An Antibody Fv Against an ABM Domain Protein, Edit by Edit

The target was an ABM domain-containing protein from unclassified Chloroflexota, and the sequence below may be only one domain of it. ABM domains take their name from antibiotic biosynthesis monooxygenases, the enzymes in which the fold is well known.

Target sequence: MPRIVVTAAVKDVEAWLKFKPELIAQMSAVASDGTSYVAMDGSNRVASTWDVPDMEAFQAAQTAASAEMAEAMERYGMIPPATVYIEK

The binder was an antibody Fv, a heavy and a light variable domain, and each edit was made on the working design, meaning the best version so far. Residues are numbered sequentially along each chain shown, not by an antibody numbering scheme.

Starting design: VH: QVQLKESGPGLVQPSQTLSLTCTVSGFSLTSYTVNWVRQATGRGLEWMGGVWIDGYTQYNSALKSRLTITRDTSKSQVFLKMHSLQSEDTATYYCAREGILGFLEYQYIDAWGQGTTVTVSS VL: DIQMTQSPASLSASLGETVTIECRASEDIYGYLAWYQQKPGKSPQLLIYNKNNLETGVPSRFSGSGSGTQYSLKINSLQSEDVASYFCQHALYQPVTFGGGTKLELK

Predicted starting complex, target first:
């Protein structure tokens, strides 16, 4: 089962962290065990990790809701693009 | 409006170094990955390498020993240098932008340059 | 690296026919597959992304399908403007790679 890493820059790290429960809820259909990380150097770079039991379902959900996700991520203060890493 | 345009010599000699420039407009090189892809006449597309939004480069392993990709983000330009040209390097060379779907970076190409044809004379 | 194998290398069909082009990945790519159309003398253009999503402006007679390692491009009711070479590409992780291409011609 792949575990993914999502990395991005954000406008305000503390504000981004406050939206974690909403992000978990939005991802809940396709991903679980969401964990958030901040940069040790104090920069505006962040990461999250997720378990994705069905990567095809994740891809399909991401594609179907791409505009809605972009709006939500802008509200969370994420600076596009975000990068997705897959476990090898 | 997103555009990519390749420029460089049309004819080069064997063993010379190829230098190509891709000039982009309508987007920032710090926000999109740009690749070089080539196509010999009657052949498929060959990914040569790319430069990522942070400046990291990756190359096709078959070309890595003679290929360098660089960029100048302030001039909106990506460069390709490839030394030790052979007749097999005769191709149309494209620069190409990877897309973003919503918020996420993708590894597929949503904009292509018009291509520049390079002939390596024998 | 992920290798993409495309078949057939060329095919001829009549106007109005349905054609199918196949693409196989050397490992699971989870639907992260794109199709490109390259008309004669032109640059490639994105046709389908994420296996079955049509890029803006692409006619609905084009469709994509598949899962895992096996993917298909289907053209219903072939038109003369569909004469082109078609390429698949995986978009799962770098480096991206292309299939060898399929040249589609009219009979």
């Amino acid at each position: 089962m792949p575990r993914i890493v999502v990395t991005a820059a954000v406008k305000d790290v503390e504000a981004w962290l406050k939206f974690k429960p909403e992000l978990i809820a939005q991802m809940s259909a396709v991903a679980s065990d969401g964990t958030s990380y901040v940069a040790m150097d104090g920069s505006n770079r962040v990461a999250s990790t997720w378990d994705v039991p069905d990567m095809e379902a994740f891809q399909a959900a991401q594609t179907a809701a791409s505009a809605e996700m972009a709006e939500a991520m802008e509200r969370y203060g994420m600076i596009p693009p975000a990068t997705v890493y897959i476990e090898k | 409006q997103v555009q990519l345009k390749e420029s460089g010599p049309g004819l080069v000699q064997p063993s010379q170094t190829l230098s190509l420039t891709c000039t982009v407009s309508g987007f920032s090189l710090t926000s999109y990955t740009v690749n070089w892809v080539r196509q010999a006449t009657g052949r498929g597309l060959e990914w040569m390498g790319g430069v990522w939004i942070d400046g990291y480069t990756q190359y096709n392993s078959a070309l890595k020993s003679r290929l360098t990709i660089t960029r100048d983000t302030s001039k909106s330009q990506v460069f390709l240098k490839m030394h030790s040209l052979q007749s097999e390097d005769t191709a149309t060379y494209y620069c190409a932008r990877e897309g973003i779907l919503g918020f996420l970076e993708y590894q597929y190409i949503d904009a292509w340059g018009q291509g520049t044809t390079v002939t390596v004379s024998s | 690296d992920i290798q993409m194998t495309q078949s057939p290398a060329s095919l001829s069909a009549s106007l109005g026919e349905t054609v199918t082009i196949e693409c196989r990945a050397s490992e699971d790519i989870y639907g992260y597959l794109a199709w490109y159309q390259q008309k004669p003398g032109k640059s490639p253009q994105l046709l389908i992304y994420n296996k079955n999503n049509l890029e803006t402006g692409v006619p609905s007679r084009f469709s994509g399908s598949g899962s895992g390692t096996q993917y298909s491009l289907k053209i219903n009711s072939l038109q003369s403007e569909d004469v082109a070479s078609y390429f698949c590409q995986h978009a799962l992780y770098q480096p991206v790679t292309f299939g060898g291409g399929t040249k589609l011609e009219l009979k």

The site combined a helical stretch of the target, from Met55 to Met73, with a loop from Met78 to Ala82 and a strand holding Thr83, Val84 and Ile86. Most of it was hydrophobic, with methionines, alanines and prolines, but polar side chains such as Gln59, Gln62 and Thr63 lay among them. In the starting design, the third heavy loop (CDR-H3) covered the methionines and the proline-rich loop, while the light chain sat over the helix around Gln59. The structures were computed models, and every effect on binding reported here is likewise a calculated estimate of the interface, not a laboratory measurement.

Mutant 1. Heavy p.Trp52Glu in CDR-H2 and heavy p.Glu105Gln in CDR-H3 together yielded a binder predicted to grip the target more firmly than the starting design did, so both edits were carried forward. Neither Trp52 nor its glutamate replacement held a steady contact with the target. Glu105 had lain against the target's Pro81, paired backbone to backbone with Ala82 and hydrogen-bonded to Thr83. Gln105 kept the first two contacts and gave up the third. The contacts therefore do not explain the gain. One possibility is that a neutral glutamine was less costly to bury beside a proline than a charged glutamate, but the two edits were not separated.

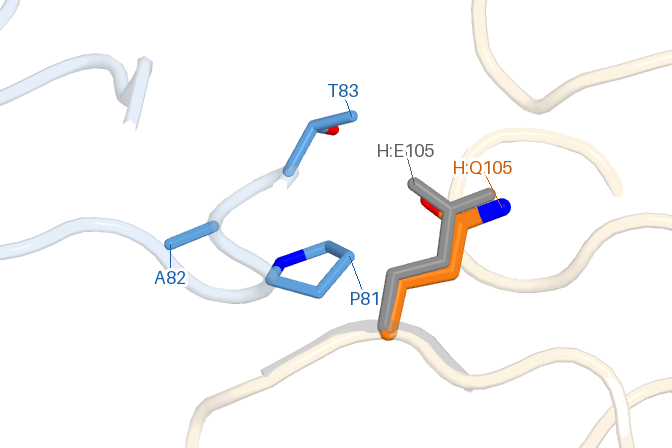
Close-up of heavy p.Glu105Gln, with the old side chain in gray, the new one in orange, and the target's Pro81, Ala82 and Thr83 in blue. These views use one predicted model apiece and draw its polar contacts as dashes; the text follows the consensus of the predictions, so the two can differ.

Mutant 2. Following light p.Asn50Leu and light p.Asn53Leu, both in CDR-L2, the target was predicted to be bound worse than by the working design, which stayed as it was. Asn50 had rested against the target's Gln59 and hydrogen-bonded to Thr63. Leu50 kept the Gln59 contact but lost the hydrogen bond, which a leucine side chain cannot make. Leu53 did the opposite of losing ground, since it settled against Thr63 where Asn53 had made only slight contact. The missing hydrogen bond probably mattered more than the added hydrophobic contact, though the pair was tested only together.

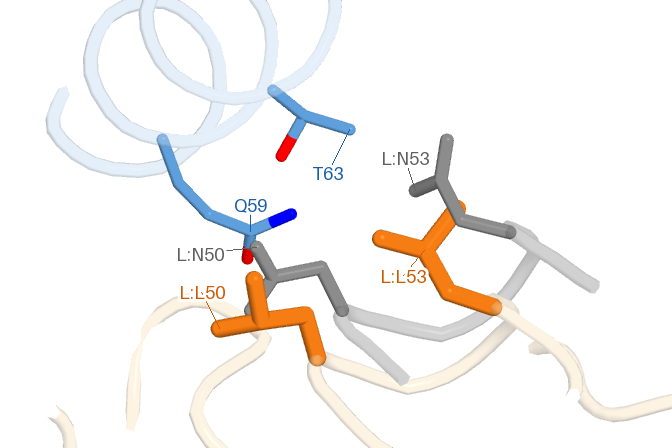
Close-up of light p.Asn50Leu and light p.Asn53Leu, with the target's Gln59 and Thr63.

Mutant 3. It was the heavy p.Leu104Val variant whose binding was assessed next, and that binding was predicted to be about on par with that of the working design, so the edit was not kept. Position 104 is in CDR-H3, where leucine had packed against the target's Val84. The shorter valine made only light contact with Gln62, Pro81, Ala82 and Val84, while the neighboring heavy Phe103 picked up a contact with Ile79. Valine is smaller but still hydrophobic, which may be why little changed.

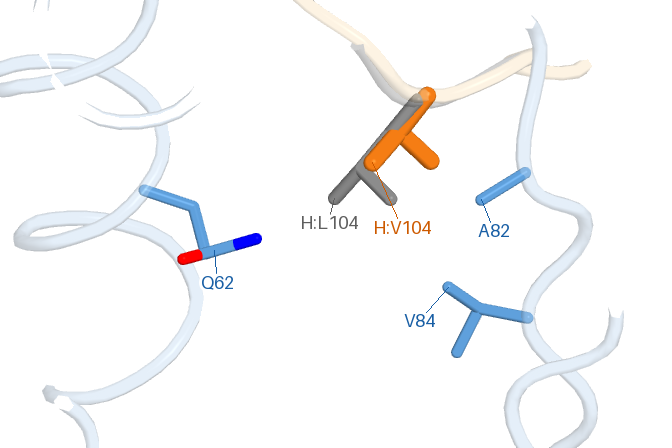
Close-up of heavy p.Leu104Val, with the target's Gln62, Ala82 and Val84.

Mutant 4. Against the target, the variant with light p.Tyr30Lys in CDR-L1 and light p.Tyr93Trp in CDR-L3 was predicted to perform worse than the working design, and neither edit was kept. Tyr30 had covered the target's Met55, Glu56 and Ile86, whereas Lys30 reached only Met55. Trp93 made firmer contact with Ile86 and Lys88 than Tyr93 had. Elsewhere, heavy Leu104 gained Phe58 and light Asn50 gained a hydrogen bond to Gln59. These additions did not offset the damage, which may have come from replacing an aromatic ring with a charged chain beside hydrophobic residues. The pairing leaves that unproven.

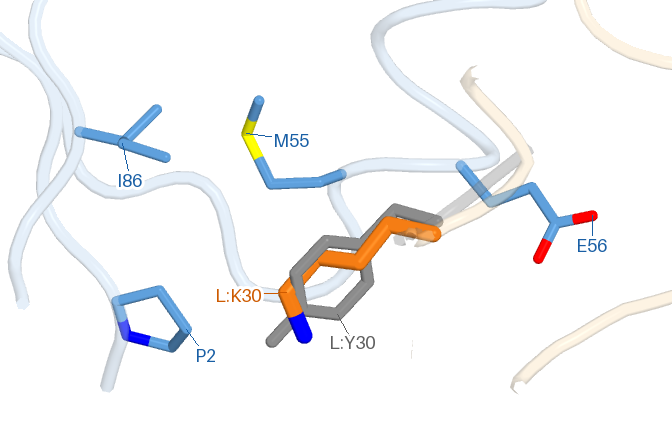
Close-up of light p.Tyr30Lys, with the target's Pro2, Met55, Glu56 and Ile86.

Mutant 5. As long as heavy p.Leu101Ile in CDR-H3 and light p.Tyr32Lys in CDR-L1 were included, the binder was predicted to underperform the working design by a wide margin, and both were dropped. Leu101 had packed against the target's Thr63 and Ser66, but Ile101 held no steady contact at all. Lys32 still lay against Gln59, as Tyr32 had, while light Tyr30 lost its contact with Ile86. The vacated spot at 101 is the plainest sign of trouble. Isoleucine is as hydrophobic as leucine but differently branched, so shape may have been the issue, although the lysine could have contributed.

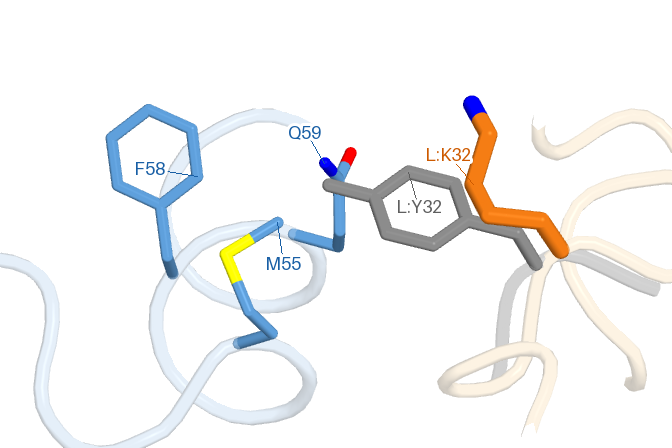
Close-up of light p.Tyr32Lys, with the target's Met55, Phe58 and Gln59.

Mutant 6. Light p.Asn53Phe, in CDR-L2, may have rendered the binder about as potent as the working design, according to the prediction, and it was not carried forward. Asn53 had only grazed the target's Thr63. Phe53 packed against it properly, and light Asn50 gained packing on the same threonine. The extra contact brought no clear predicted benefit, and the contacts do not show why. Still, the position accepted a large aromatic side chain without a predicted penalty.

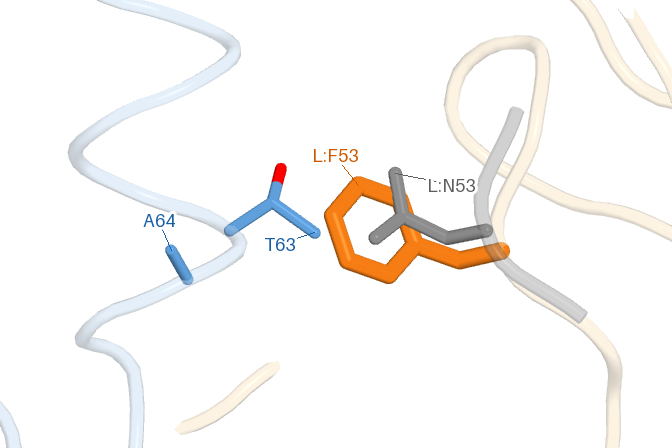
Close-up of light p.Asn53Phe, with the target's Thr63 and Ala64.

Mutant 7. Heavy p.Ile53Thr, in CDR-H2, yielded a binder predicted to grip the target about as firmly as the working design did, and the isoleucine was retained. Ile53 had rested on the target's Pro81, and Thr53 did the same. The only loss was at a distance, where heavy Phe103 no longer touched Ala70. Threonine is more polar than isoleucine but still carries a methyl group, which may have been enough for this modest contact with a proline.

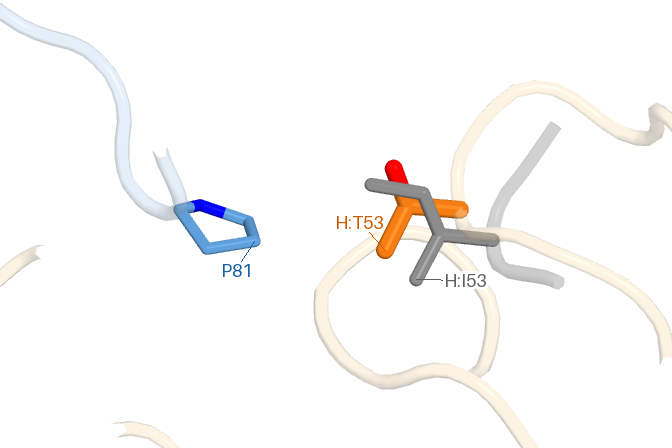
Close-up of heavy p.Ile53Thr, with the target's Pro81.

Mutant 8. Following light p.Asp28Thr, in CDR-L1, the target was predicted to be bound about as well as by the working design, which again stayed unchanged. Neither the aspartate nor the threonine held a steady contact with the target. The edit removed a negative charge, but with no partner at this position, the charge probably counted for little.

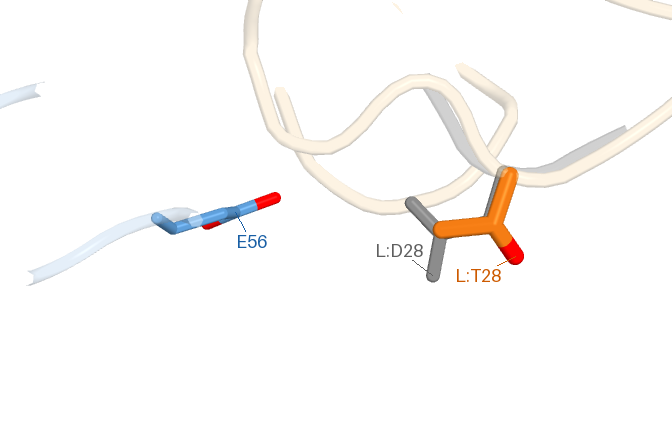
Close-up of light p.Asp28Thr, with the target's Glu56.

Mutant 9. It was the heavy p.Gly99Ala variant whose binding was assessed here, and that binding was predicted to be stronger than that of the working design, so Ala99 was carried forward. Position 99 is in CDR-H3, next to Ile100 and Leu101, both of which touched the target. Residue 99 itself made no steady contact as either glycine or alanine, and no contact elsewhere was seen to change. The contacts therefore offer no explanation. Alanine is only a methyl group larger than glycine, and any benefit may have been to the loop itself, which is a guess.

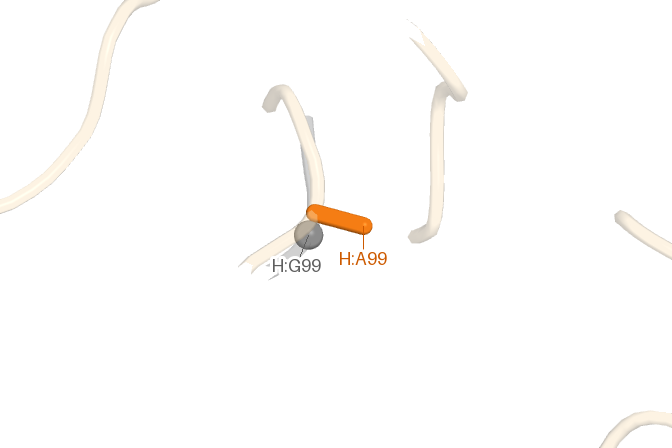
Close-up of heavy p.Gly99Ala, with no target residue close enough to be drawn.

Mutant 10. Against the target, the variant with heavy p.Leu101Phe in CDR-H3 and light p.Gly31Arg in CDR-L1 was predicted to perform far worse than the working design, and neither edit was kept. Arg31 looked productive on its own. It packed against the target's Glu56, Gln59 and Ala60 and hydrogen-bonded to Gln59, where Gly31 had made only passing contact. Light Asn50 also gained a hydrogen bond to Gln59. Phe101, however, lost Leu101's hold on Thr63 and Ser66, and heavy Ile53 and Leu104 let go of Pro81 and Val84. Phenylalanine may simply have been too bulky for the place leucine filled, but the arginine cannot be cleared of blame.

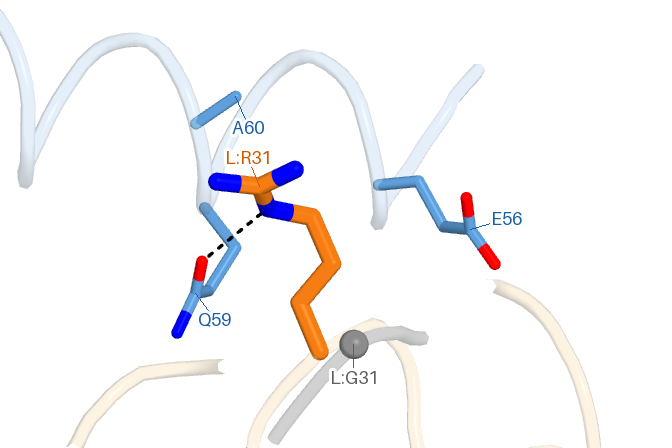
Close-up of light p.Gly31Arg, with the target's Glu56, Gln59 and Ala60.

Mutant 11. As long as heavy p.Phe103Trp and heavy p.Tyr106Arg, both in CDR-H3, were included, the binder was predicted to fall far behind the working design, and both were rejected. Phe103 had packed against the target's Ala70, Met73, Met78, Ile79, Pro80 and Ala82, with a backbone pairing to Ala82. Trp103 kept the pairing and gained Met69 but lost its packing on Ile79 and Ala82. Arg106 hydrogen-bonded to the backbone of Val84, where Tyr106 had only brushed Gln62 and Thr63. Heavy Leu104 gained Phe58, yet heavy Ile53 and Ile100 left Pro81 and Leu101 left Thr63. The larger tryptophan may have crowded the loop, though the arginine was changed at the same time.

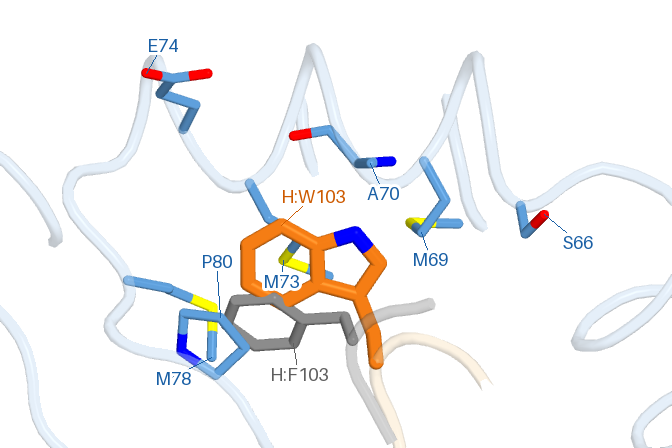
Close-up of heavy p.Phe103Trp, with the target's Ser66, Met69, Ala70, Met73, Glu74, Met78 and Pro80.

Mutant 12. Light p.Leu92Gly, in CDR-L3, may have rendered the binder far less potent than the working design, according to the prediction, and the leucine was kept. Leu92 had packed against the target's Ile86, and Gly92 touched nothing steadily. Light Tyr93 also lost Lys88, and heavy Leu104 lost Val84. Light Glu27 formed a new salt bridge with Lys88, which did not make up the difference. Glycine has no side chain to cover a hydrophobic residue, and that is the likely cause.

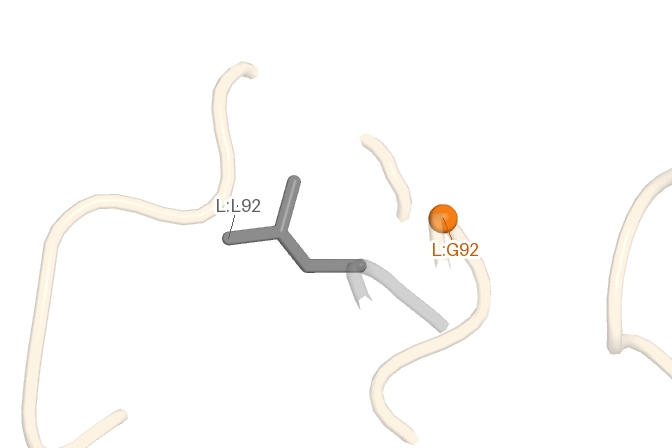
Close-up of light p.Leu92Gly, with the old binder laid onto the new pose and no target residue close enough to be drawn.

Mutant 13. Light p.Gly31Gln, in CDR-L1, yielded a binder predicted to grip the target less firmly than the working design did, so Gly31 stayed. Gln31 packed against the target's Glu56 and hydrogen-bonded to it, and its backbone formed a hydrogen bond with Gln59. Gly31 had made only fleeting contact with both. At the same time, heavy Leu101 lost Thr63 and Ser66. The new polar contacts probably did not repay the loss of that hydrophobic one.

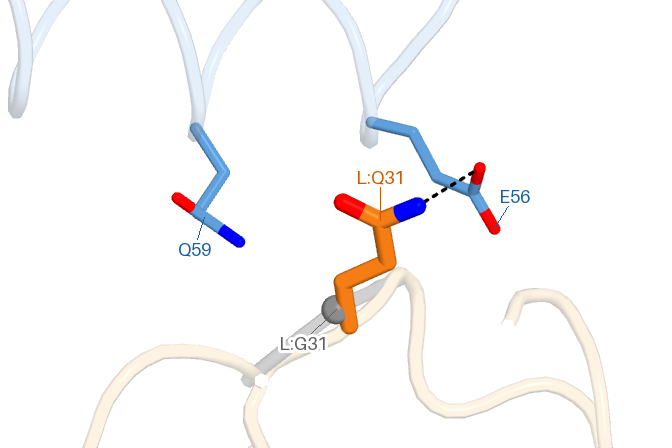
Close-up of light p.Gly31Gln, with the target's Glu56 and Gln59.

Mutant 14. Following light p.Tyr30Leu in CDR-L1 and light p.Tyr49Thr in the framework, the target was predicted to be bound far worse than by the working design, and both tyrosines were retained. Leu30 held on to the target's Met55 but lost Glu56 and Ile86. Tyr49 had touched Thr63 lightly, and Thr49 did not reach it. Light Asn50 gained a hydrogen bond to Gln59, but heavy Leu101 lost Thr63 and Ser66, and heavy Phe103 lost Ala70. Both edits replaced a broad aromatic side chain with a smaller one, which may explain the lost coverage, but their shares cannot be told apart.

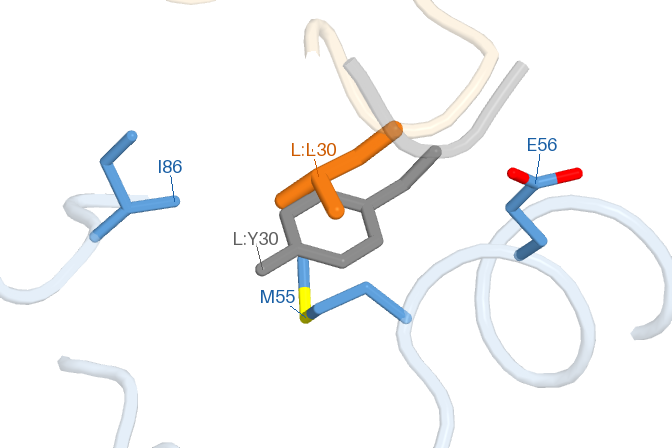
Close-up of light p.Tyr30Leu, with the target's Met55, Glu56 and Ile86.

Mutant 15. It was the heavy p.Leu104Met variant whose binding was assessed here, and that binding was predicted to be weaker than that of the working design, so Leu104 remained in CDR-H3. Leucine had packed against the target's Gln62, Ala82 and Val84, and methionine kept only the last two. Both side chains are hydrophobic, so the difference more likely lay in methionine's longer, unbranched shape than in its polarity.

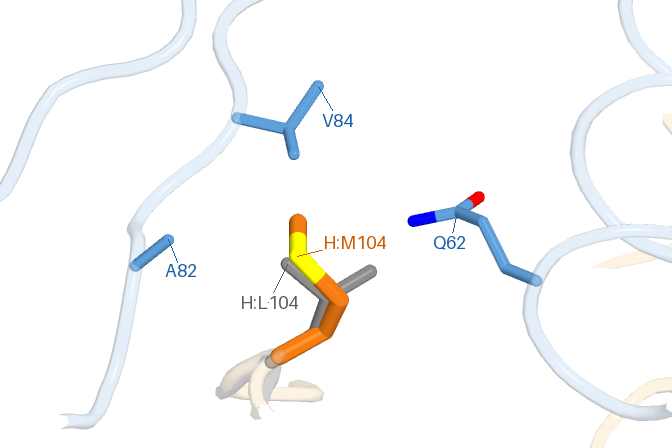
Close-up of heavy p.Leu104Met, with the target's Gln62, Ala82 and Val84.

Mutant 16. Against the target, the variant with heavy p.Phe103Trp in CDR-H3 and light p.Asn50His in CDR-L2 was predicted to perform far worse than the working design, and neither edit was kept. Trp103 packed only against the target's Met73 and Met78, losing Ala70, Ile79, Pro80 and the packing on Ala82, though the backbone pairing with Ala82 survived. His50 still rested on Gln59 but lost the hydrogen bond to Thr63. Heavy Leu101 also let go of Ser66. Tryptophan's size again seems a likely problem, with the lost hydrogen bond a possible second one.

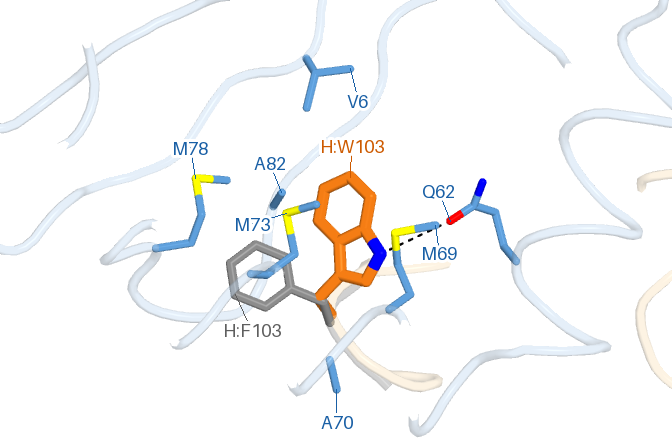
Close-up of heavy p.Phe103Trp, with the target's Val6, Gln62, Met69, Ala70, Met73, Met78 and Ala82.

Mutant 17. As long as heavy p.Phe103Tyr in CDR-H3 and light p.Asn53Phe in CDR-L2 were included, the binder was predicted to outbind the working design, and both edits were carried forward. Tyr103 hydrogen-bonded to the target's Gln62 and packed against Gln62, Met69, Met73, Met78 and Ala82, keeping the backbone pairing with Ala82 while giving up Ala70, Ile79 and Pro80. Phe53 packed against Thr63 and Ala64. Light Asn50 gained packing on Thr63, and the backbone of light Tyr30 formed a hydrogen bond with Gln59. Tyrosine keeps phenylalanine's ring and adds a hydroxyl, which suits a hydrophobic patch with a glutamine at its edge. Phe53 alone had made little predicted difference in an earlier working design, so Tyr103 may have contributed much of the gain, but it was never tested alone.

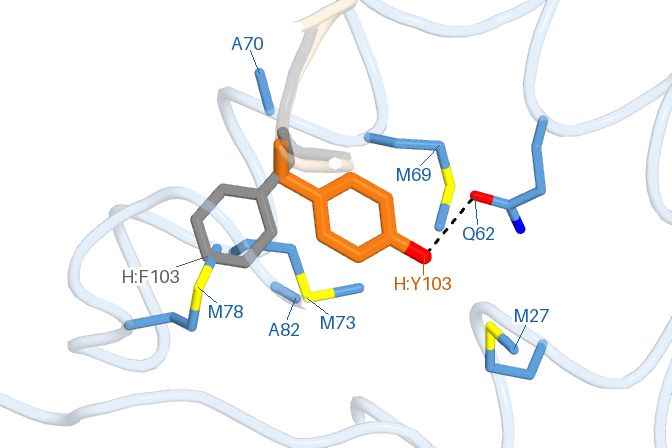
Close-up of heavy p.Phe103Tyr, with the target's Met27, Gln62, Met69, Ala70, Met73, Met78 and Ala82.

The last working design was the overall best, and its binding was predicted to be far stronger than that of the starting design. It carried heavy p.Trp52Glu, p.Gly99Ala, p.Phe103Tyr and p.Glu105Gln, and light p.Asn53Phe.

Final design: VH: QVQLKESGPGLVQPSQTLSLTCTVSGFSLTSYTVNWVRQATGRGLEWMGGVEIDGYTQYNSALKSRLTITRDTSKSQVFLKMHSLQSEDTATYYCAREAILGYLQYQYIDAWGQGTTVTVSS VL: DIQMTQSPASLSASLGETVTIECRASEDIYGYLAWYQQKPGKSPQLLIYNKNFLETGVPSRFSGSGSGTQYSLKINSLQSEDVASYFCQHALYQPVTFGGGTKLELK

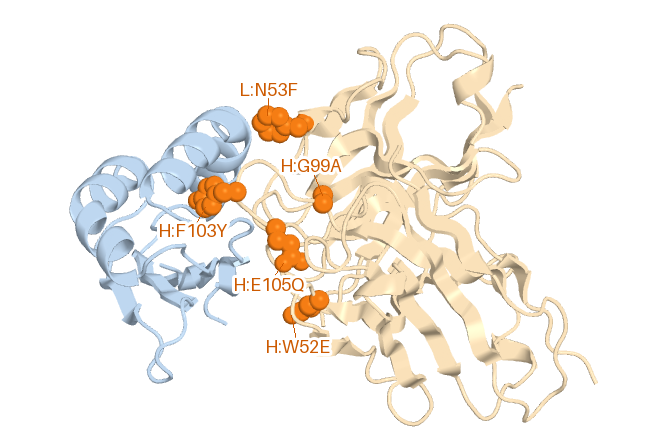
The whole final complex, with the target in pale blue, the binder in pale orange, and the side chains that differ from the start as orange spheres.

What this target wants from a binder, as far as the predictions go, is a hydrophobic heavy-chain loop set beside a light chain that combines aromatic cover with a few well-placed polar contacts. At heavy 103, they favor a single aromatic ring over the methionines, with tyrosine also able to reach Gln62. Tryptophan fared badly there twice, each time alongside another edit. At heavy 101, leucine is favored against Thr63 and Ser66. Isoleucine and phenylalanine both lost that contact, though each was tested with a light-chain change. Heavy 104 should stay hydrophobic and compact, since valine was tolerated and methionine was not. Heavy 53 needs only modest contact with Pro81, which either isoleucine or threonine can supply.

On the light chain, the clearest single-edit lesson is Leu92, whose hydrophobic cover over Ile86 should not be removed. Tyr30 appears valuable near Met55 and Ile86, because lysine and leucine both covered less, though neither was tested alone. Asn50 is favored for its hydrogen bond to Thr63, which leucine and histidine both lost, again in paired edits. Phenylalanine is acceptable at 53. Glycine is preferred at 31, where glutamine made new polar contacts and still weakened the predicted binding.

The predictions thus advise against oversized side chains at heavy 103, against trading away the Leu101 contact, and against judging an edit by its new contacts alone. Heavy Ala99 helped without touching the target, for reasons the models do not reveal, and the benefit of heavy Glu52 and Gln105 was seen only for the pair.